Mutating a minibinder against a Pseudonocardia Asp23 family protein

An arginine stands on one of the target's helices, with a second arginine a turn further along and a strand running nearby. The target is an Asp23 family protein from Pseudonocardia, or possibly one domain of it, and the binder is an 87-residue miniprotein.

Target sequence: MNDIDVTDMNDTDIPVPPESGSCADTTHQAAAAVAAAVRACPLVAGLHPGDRDHTRTDHPDRDPVLGVRLDAGTVVVGVVGYHPTRVEDLARAVRRAVRGLHPDADVTVCVEDMLPTGPEPQ

Starting binder: PRRRWNRIIFVVPDNSGPSDHGNRYKVVFEDPDGKTRERPIESRDEIEEVEKEIMAAIEAEPDPERRRLLFDMFRSLIDEVLDSLNR

The two are predicted to dock like this:
């Protein structure tokens, strides 16, 4: 008799999380992946949900993804950059990060703020 | 008045995608009450109007780094829009 019952099941006692194939779960997971990709950009200081928190992706059971909204074929990302980054360069970097996940997406970038990084040269 | 606008947001649409119809560069002005006013910059006349509003906002900003930041952000956006209009 082979050792057919040997399974690496050390973590099989984990409570079954509420798993759902619902649209909310899929959308939240997609938004979280976008947020992670955008945070990885060196030009991005952070994500920003905008005023009244309109740029976000909600979920009934999970924390919202702030700074990312998925609208039918469009991804809206709110970001904070680092001065003196040009708005165009920041938007391009964010768009490239999003398109790494969703090559056909339209990406609207809302530049909400820029952090000062030091004194300006004369 | 000092700090006439709470925030000024620069919206950069995606001009390289299949829905190039979202070619709507705009500036969104948010007042201290949270009300927003969107200003498209799709024509030279619209750019001139927004420039007046941006220069007024820069003059009202007490922090010199914030003034430079607003100027640089606006100039970067306008350069891109003007390139679009020249095509």

All structures and effects described here are model predictions, and none has been checked by experiment. Each round mutates the working design, the best binder so far, and is compared with it. The starting binder has no reliable placement on the target, so its residues have no assignable contacts.

Round 1 changes Asp14 to Gln in a binder loop, removing a negative charge. The variant ranks worse. It also lacks a reliable placement, so no contact explains the drop.

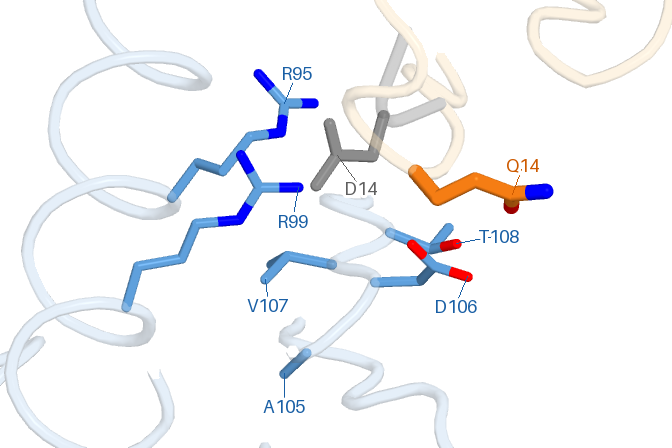
Asp14 to Gln near target Arg95, Arg99 and Asp106, with the old side chain gray, the new one orange and target residues blue. These views use one predicted model apiece and draw its polar contacts as dashes; the text follows the consensus of the predictions, so the two can differ.

Round 2 takes Phe10 to Tyr, adding a hydroxyl to a ring on the binder's first strand. The mutation is predicted to be damaging. The binding mode stays unresolved, as does the cause.

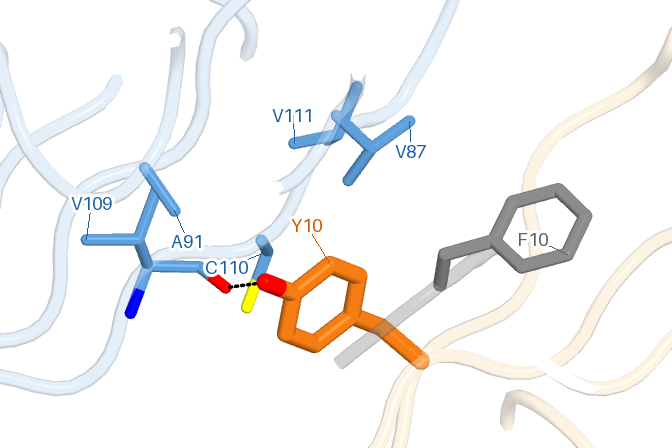
Phe10 to Tyr, with target Val87, Ala91 and Val109 to Val111.

Round 3 combines Asp33 to Tyr, in a loop, with Gly34 to Thr, on the third strand. The pair underperforms in silico. Both residues gain bulk, but the docking remains uncertain and neither can be singled out.

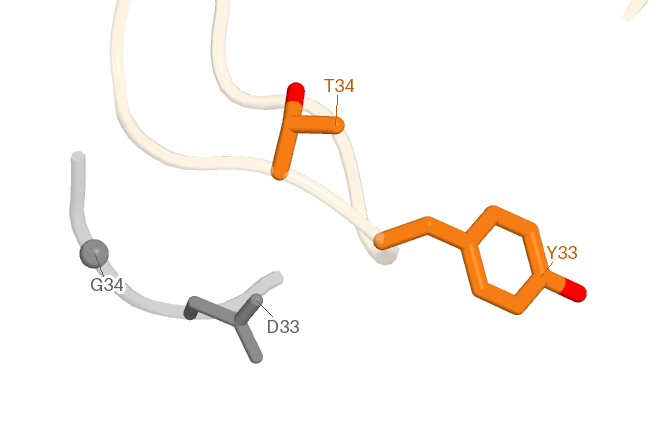
Asp33 to Tyr and Gly34 to Thr, with the old binder overlaid on the new pose and no target residue near enough to draw.

Round 4 changes Glu80 to Thr on the binder's second helix. This is predicted to be tolerated, with no real gain. The shorter, neutral side chain does not settle the binder on the target, and it is not kept.

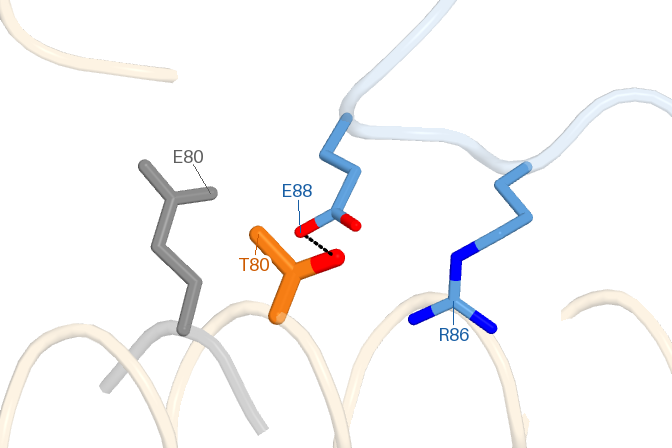
Glu80 to Thr, with target Arg86 and Glu88.

On the same helix, round 5 tries Ser76 to Glu. Predicted affinity falls. A longer, acidic side chain may fit poorly here, though there is no dependable complex to support that guess.

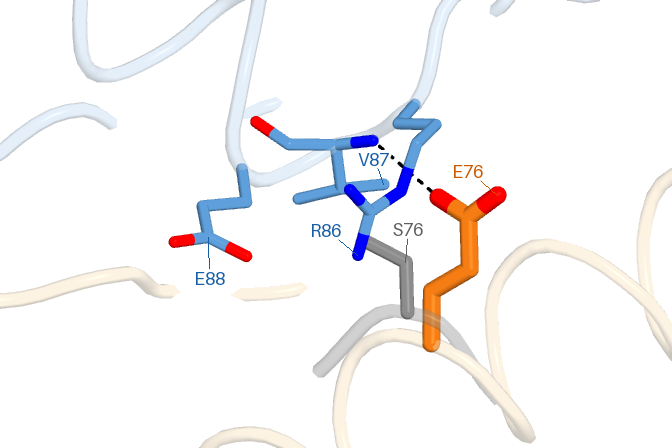
Ser76 to Glu, with target Arg86, Val87 and Glu88.

Round 6 pairs Arg7 to Glu, a charge reversal on the first strand, with Asp33 to Tyr. The design ranks worse and its placement is still uncertain. Tyr33 appears in both unfavorable pairs but never alone, so its share is unknown.

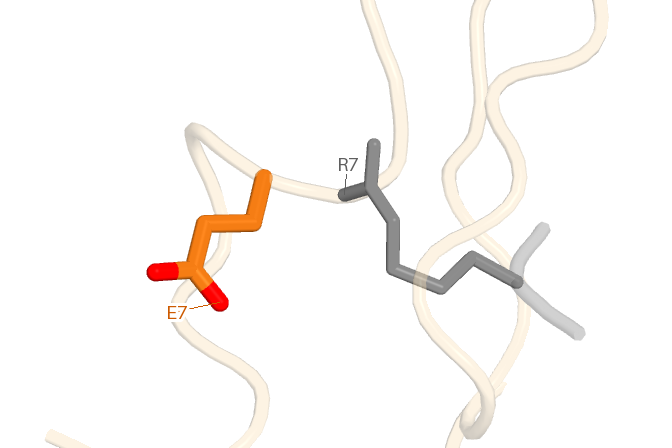
Arg7 to Glu, with the old binder overlaid on the new pose and no target residue within drawing range.

Round 7 reverses a charge on the second helix with Glu80 to Lys. The ranking hardly moves, and the mutation is set aside. A modelled complex does emerge, with Lys80 against target Glu88 but also near target Arg92. Attraction to one may be offset by repulsion from the other.

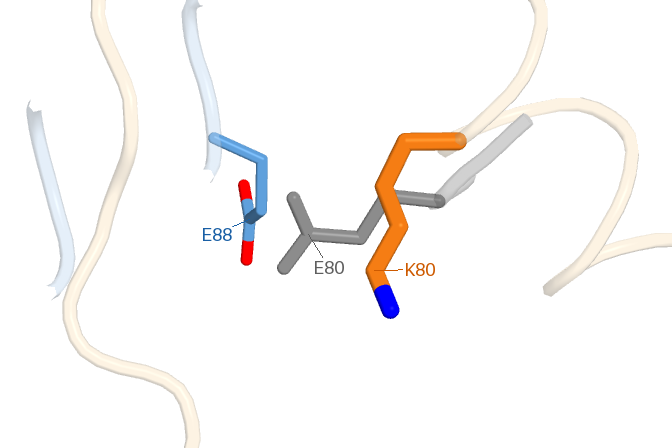
Glu80 to Lys, with target Glu88.

Round 8 lengthens the loop's acidic side chain with Asp14 to Glu. This is predicted to weaken binding. The charge is preserved, but without a trustworthy pose the loss goes unexplained.

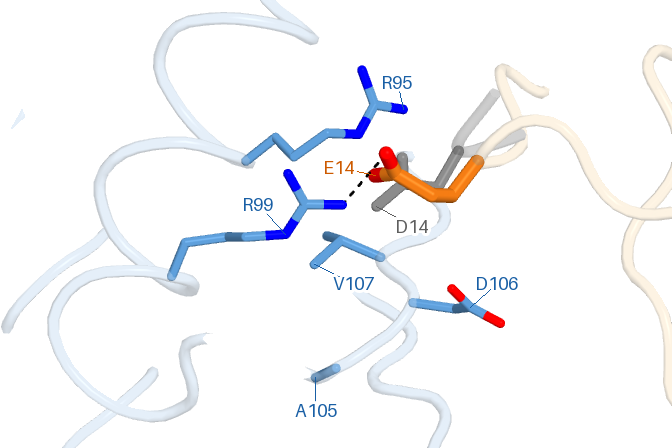
Asp14 to Glu, with target Arg95, Arg99, Asp106 and Val107.

Round 9 makes Arg7 to Asn together with Asp14 to Glu. The pair ranks about level with the working design and is not adopted. Asn7 hydrogen-bonds to target Asp51, while Glu14 forms salt bridges with target Arg95 and Arg99 and rests against the latter. Since Glu14 alone ranks worse, Asn7 appears to compensate.

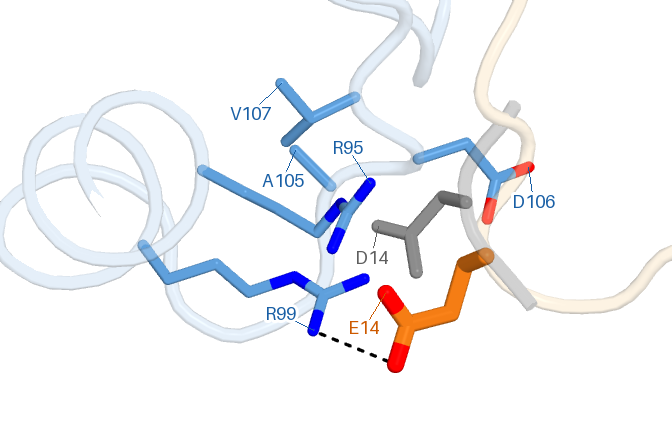
Asp14 to Glu in the double mutant, with target Arg95, Arg99 and Asp106.

Round 10 gives a loop glycine a side chain with Gly17 to Gln. Predicted affinity is essentially unchanged. Gln17 finds no lasting partner on the target, which may be why, and the starting binder remains the working design.

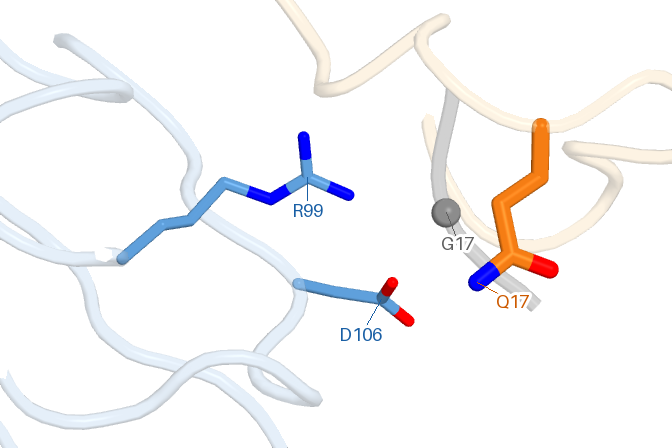
Gly17 to Gln, with target Arg99 and Asp106.

Round 11 trims the first strand with Ile9 to Val. The variant outperforms the starting binder in silico and becomes the working design. It has a defined pose, with Val9 lying against target Cys110 and Glu112. Valine keeps the branching that suits a strand, and one carbon less may let the binder sit closer to the target's strand.

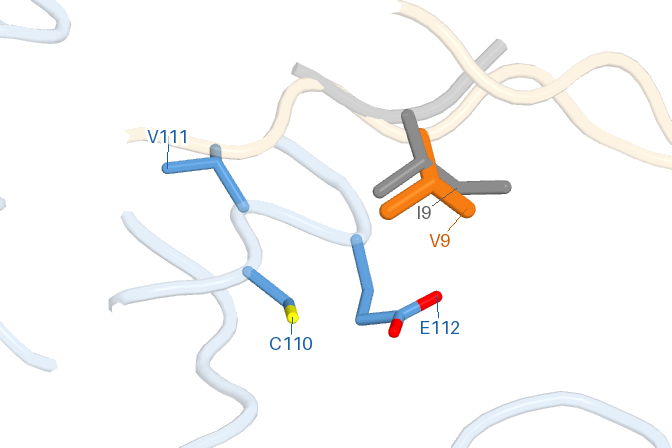
Ile9 to Val, with target Cys110, Val111 and Glu112.

Round 12 changes Leu69 to Ile on the second helix, where the leucine leans on target His83. Predicted affinity rises sharply, and the mutation is carried forward with Val9. Ile69 keeps His83 and also reaches target Met114 and Pro116. Around it, binder Arg66 gains a hydrogen bond to the backbone of target Met114, binder Arg68 meets target His83, and binder Met73 meets target Val87. Leucine and isoleucine are isomers, so shape is the likely cause: branching nearer the backbone seems to seat the helix better against these target loops.

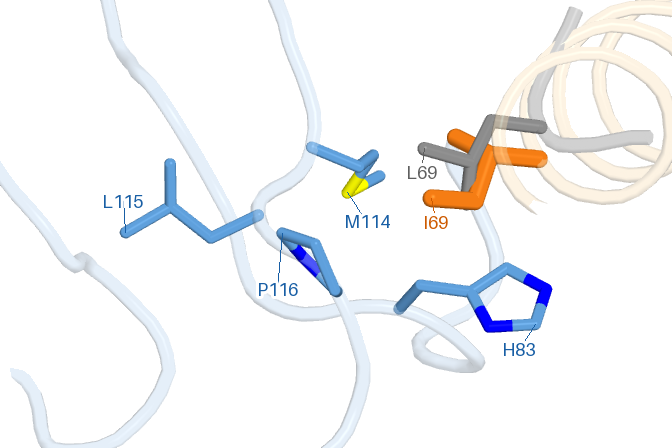
Leu69 to Ile, with target His83, Met114, Leu115 and Pro116.

Round 13 returns to Asp14 to Gln. In the working design, Asp14 forms salt bridges with target Arg95 and Arg99, hydrogen-bonds to the backbone of target Val107, and fits against Arg95, Asp106 and Val107 despite sharing Asp106's charge. The variant ranks far worse. Gln14 still touches and hydrogen-bonds to Arg95 and keeps the main-chain pairing with Val107, but the salt bridges vanish. Binder Thr36 also leaves target Asp51, and binder Arg68 leaves target His83. A neutral amide is probably a poor substitute for a carboxylate facing two arginines.

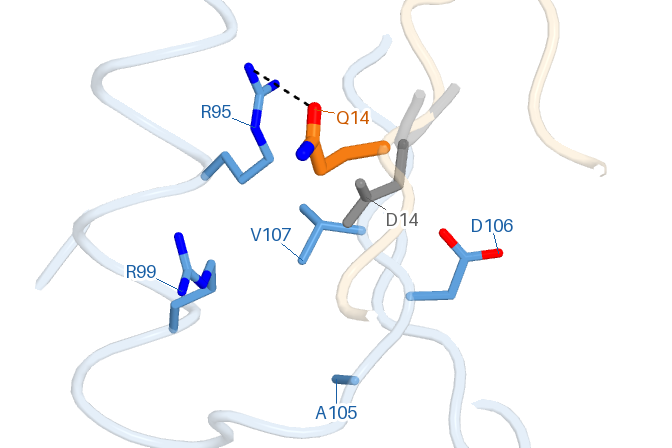
Asp14 to Gln, with target Arg95, Arg99, Asp106 and Val107.

Round 14 puts a hydrophobic side chain at that same arginine-facing position with Asp14 to Ile. This is predicted to be severely damaging. The binder can no longer be placed reliably, plausibly because isoleucine offers neither charge nor side-chain hydrogen bonds to a polar patch.

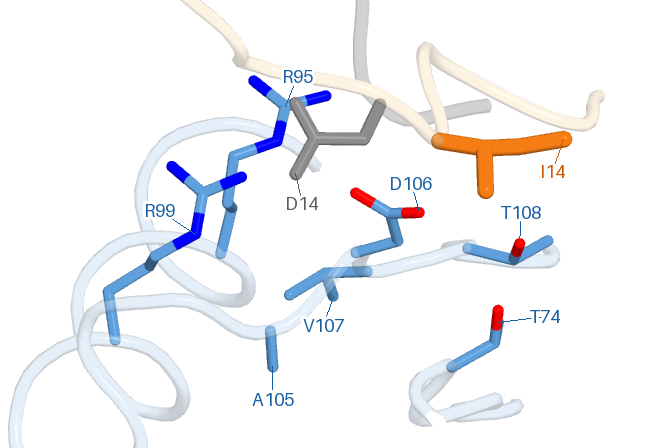
Asp14 to Ile, with target Arg95, Arg99 and Ala105 to Thr108.

Round 15 changes Val28 to Ile on the second strand, where the valine has no persistent contact with the target. The swap is predicted to be neutral. Ile28 has no such contact either, so the extra carbon probably matters little, and Val28 stays.

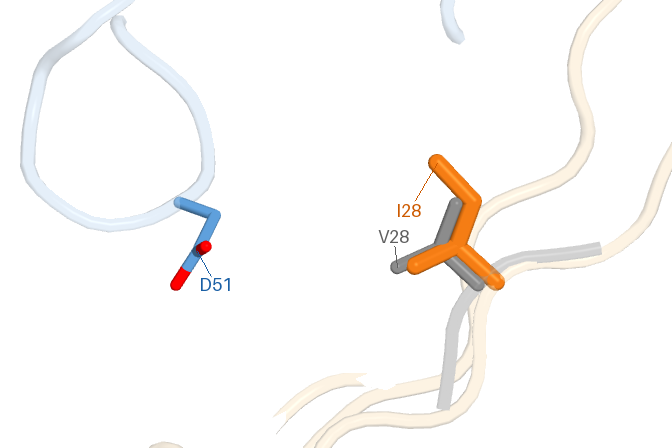
Val28 to Ile, with target Asp51.

Round 16 retries Asp14 to Glu, now with the aspartate bridging target Arg95 and Arg99. The design underperforms in silico, though by less than with Gln or Ile. Glu14 keeps the salt bridges and the hydrogen bonds to target Val107, but no longer nestles against Arg95, and binder Ser76 loses its hydrogen bond to target Glu88. Charge seems to preserve much of the interaction, while the extra length may shift the binder.

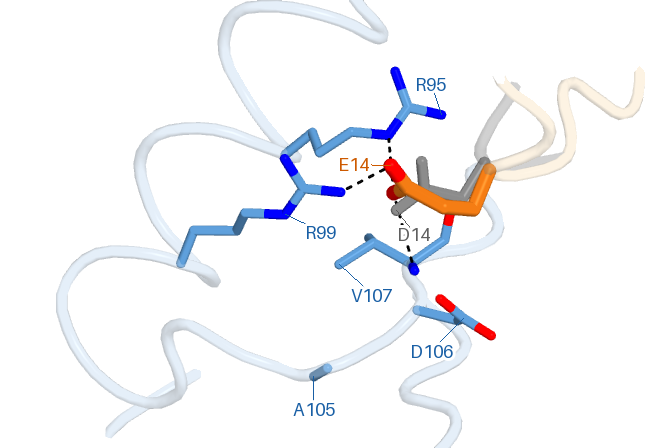
Asp14 to Glu, with target Arg95, Arg99, Ala105, Asp106 and Val107.

Round 17 joins Asn15 to Lys, in the loop, with Lys35 to Asn, on the third strand. Neither original residue holds a consistent contact with the target. The pair is predicted to be advantageous, and both mutations enter the working design. Lys15 has no stable partner and Asn35 only grazes target Arg52, so contacts explain little. Removing a positive charge near that arginine could help, but neither mutation is tested alone.

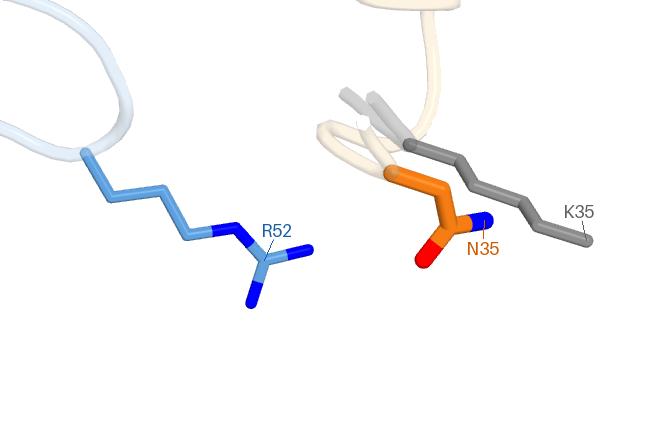
Lys35 to Asn, with target Arg52.

Round 18 combines Phe10 to Leu with Asp14 to Gln. Phe10 pairs through its backbone with target Val111, and Asp14 holds its salt bridges to target Arg95 and Arg99. Predicted affinity falls steeply. Leu10 loses the pairing and only brushes target Val87, Val109 and Cys110, while Gln14 is left with a hydrogen bond to Arg95. Binder Val11, Pro13 and Ser16 lose their holds on target Cys110, Arg95 and Arg99 respectively, although binder Arg68 gains a hydrogen bond to target His83. Gln14 is already very unfavorable alone in round 13, so the cost of Leu10 cannot be separated.

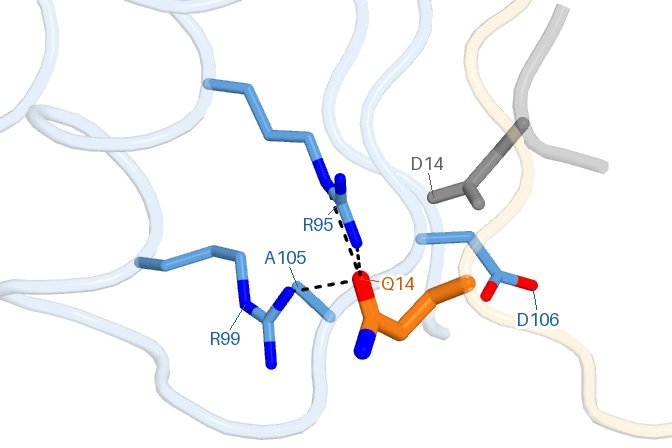
Asp14 to Gln, with the old binder overlaid on the new pose beside target Arg95, Arg99, Ala105 and Asp106.

The best design overall comes from round 17 and carries Ile9 to Val, Asn15 to Lys, Lys35 to Asn and Leu69 to Ile. It ranks far better than the start, and its interface is predicted with confidence.

Final binder: PRRRWNRIVFVVPDKSGPSDHGNRYKVVFEDPDGNTRERPIESRDEIEEVEKEIMAAIEAEPDPERRRILFDMFRSLIDEVLDSLNR

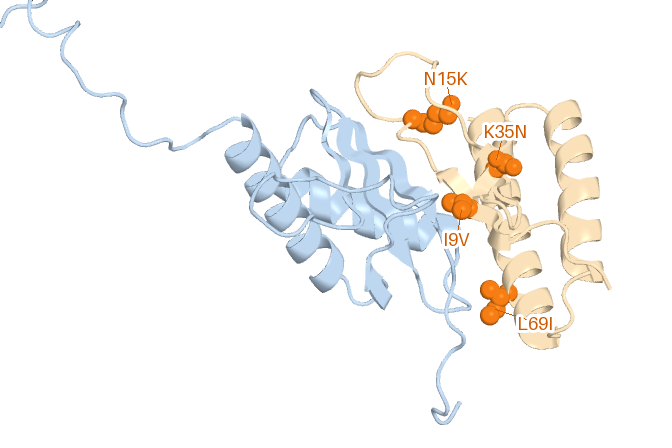
The final complex, with the target pale blue, the binder pale orange and side chains that differ from the start as orange spheres.

Against this target, the predictions favor a binder strand that pairs with the target's strand, as the backbones of binder Phe10 and Val12 do with target Val111 and Val109. A small branched side chain at binder position 9 suits target Cys110 and Glu112. In the following loop, they favor a short acid at position 14, facing target Arg95 and Arg99. Glutamate there costs some predicted affinity, and glutamine or isoleucine costs much more once the interface is formed.

On the binder's second helix, the predictions favor isoleucine over leucine at position 69, fitted against target His83, Met114 and Pro116, with Met73 covering target Val87. Salt bridges from binder Arg7, Arg66 and Asp79 to target Glu112, Asp113 and Arg86 complete the modelled interface, though their separate worth is untested. Tyr10 and Glu76 look best avoided, on the weaker evidence of the poorly placed starting binder, and the substitutions tried at positions 17, 28 and 80 offer no predicted gain.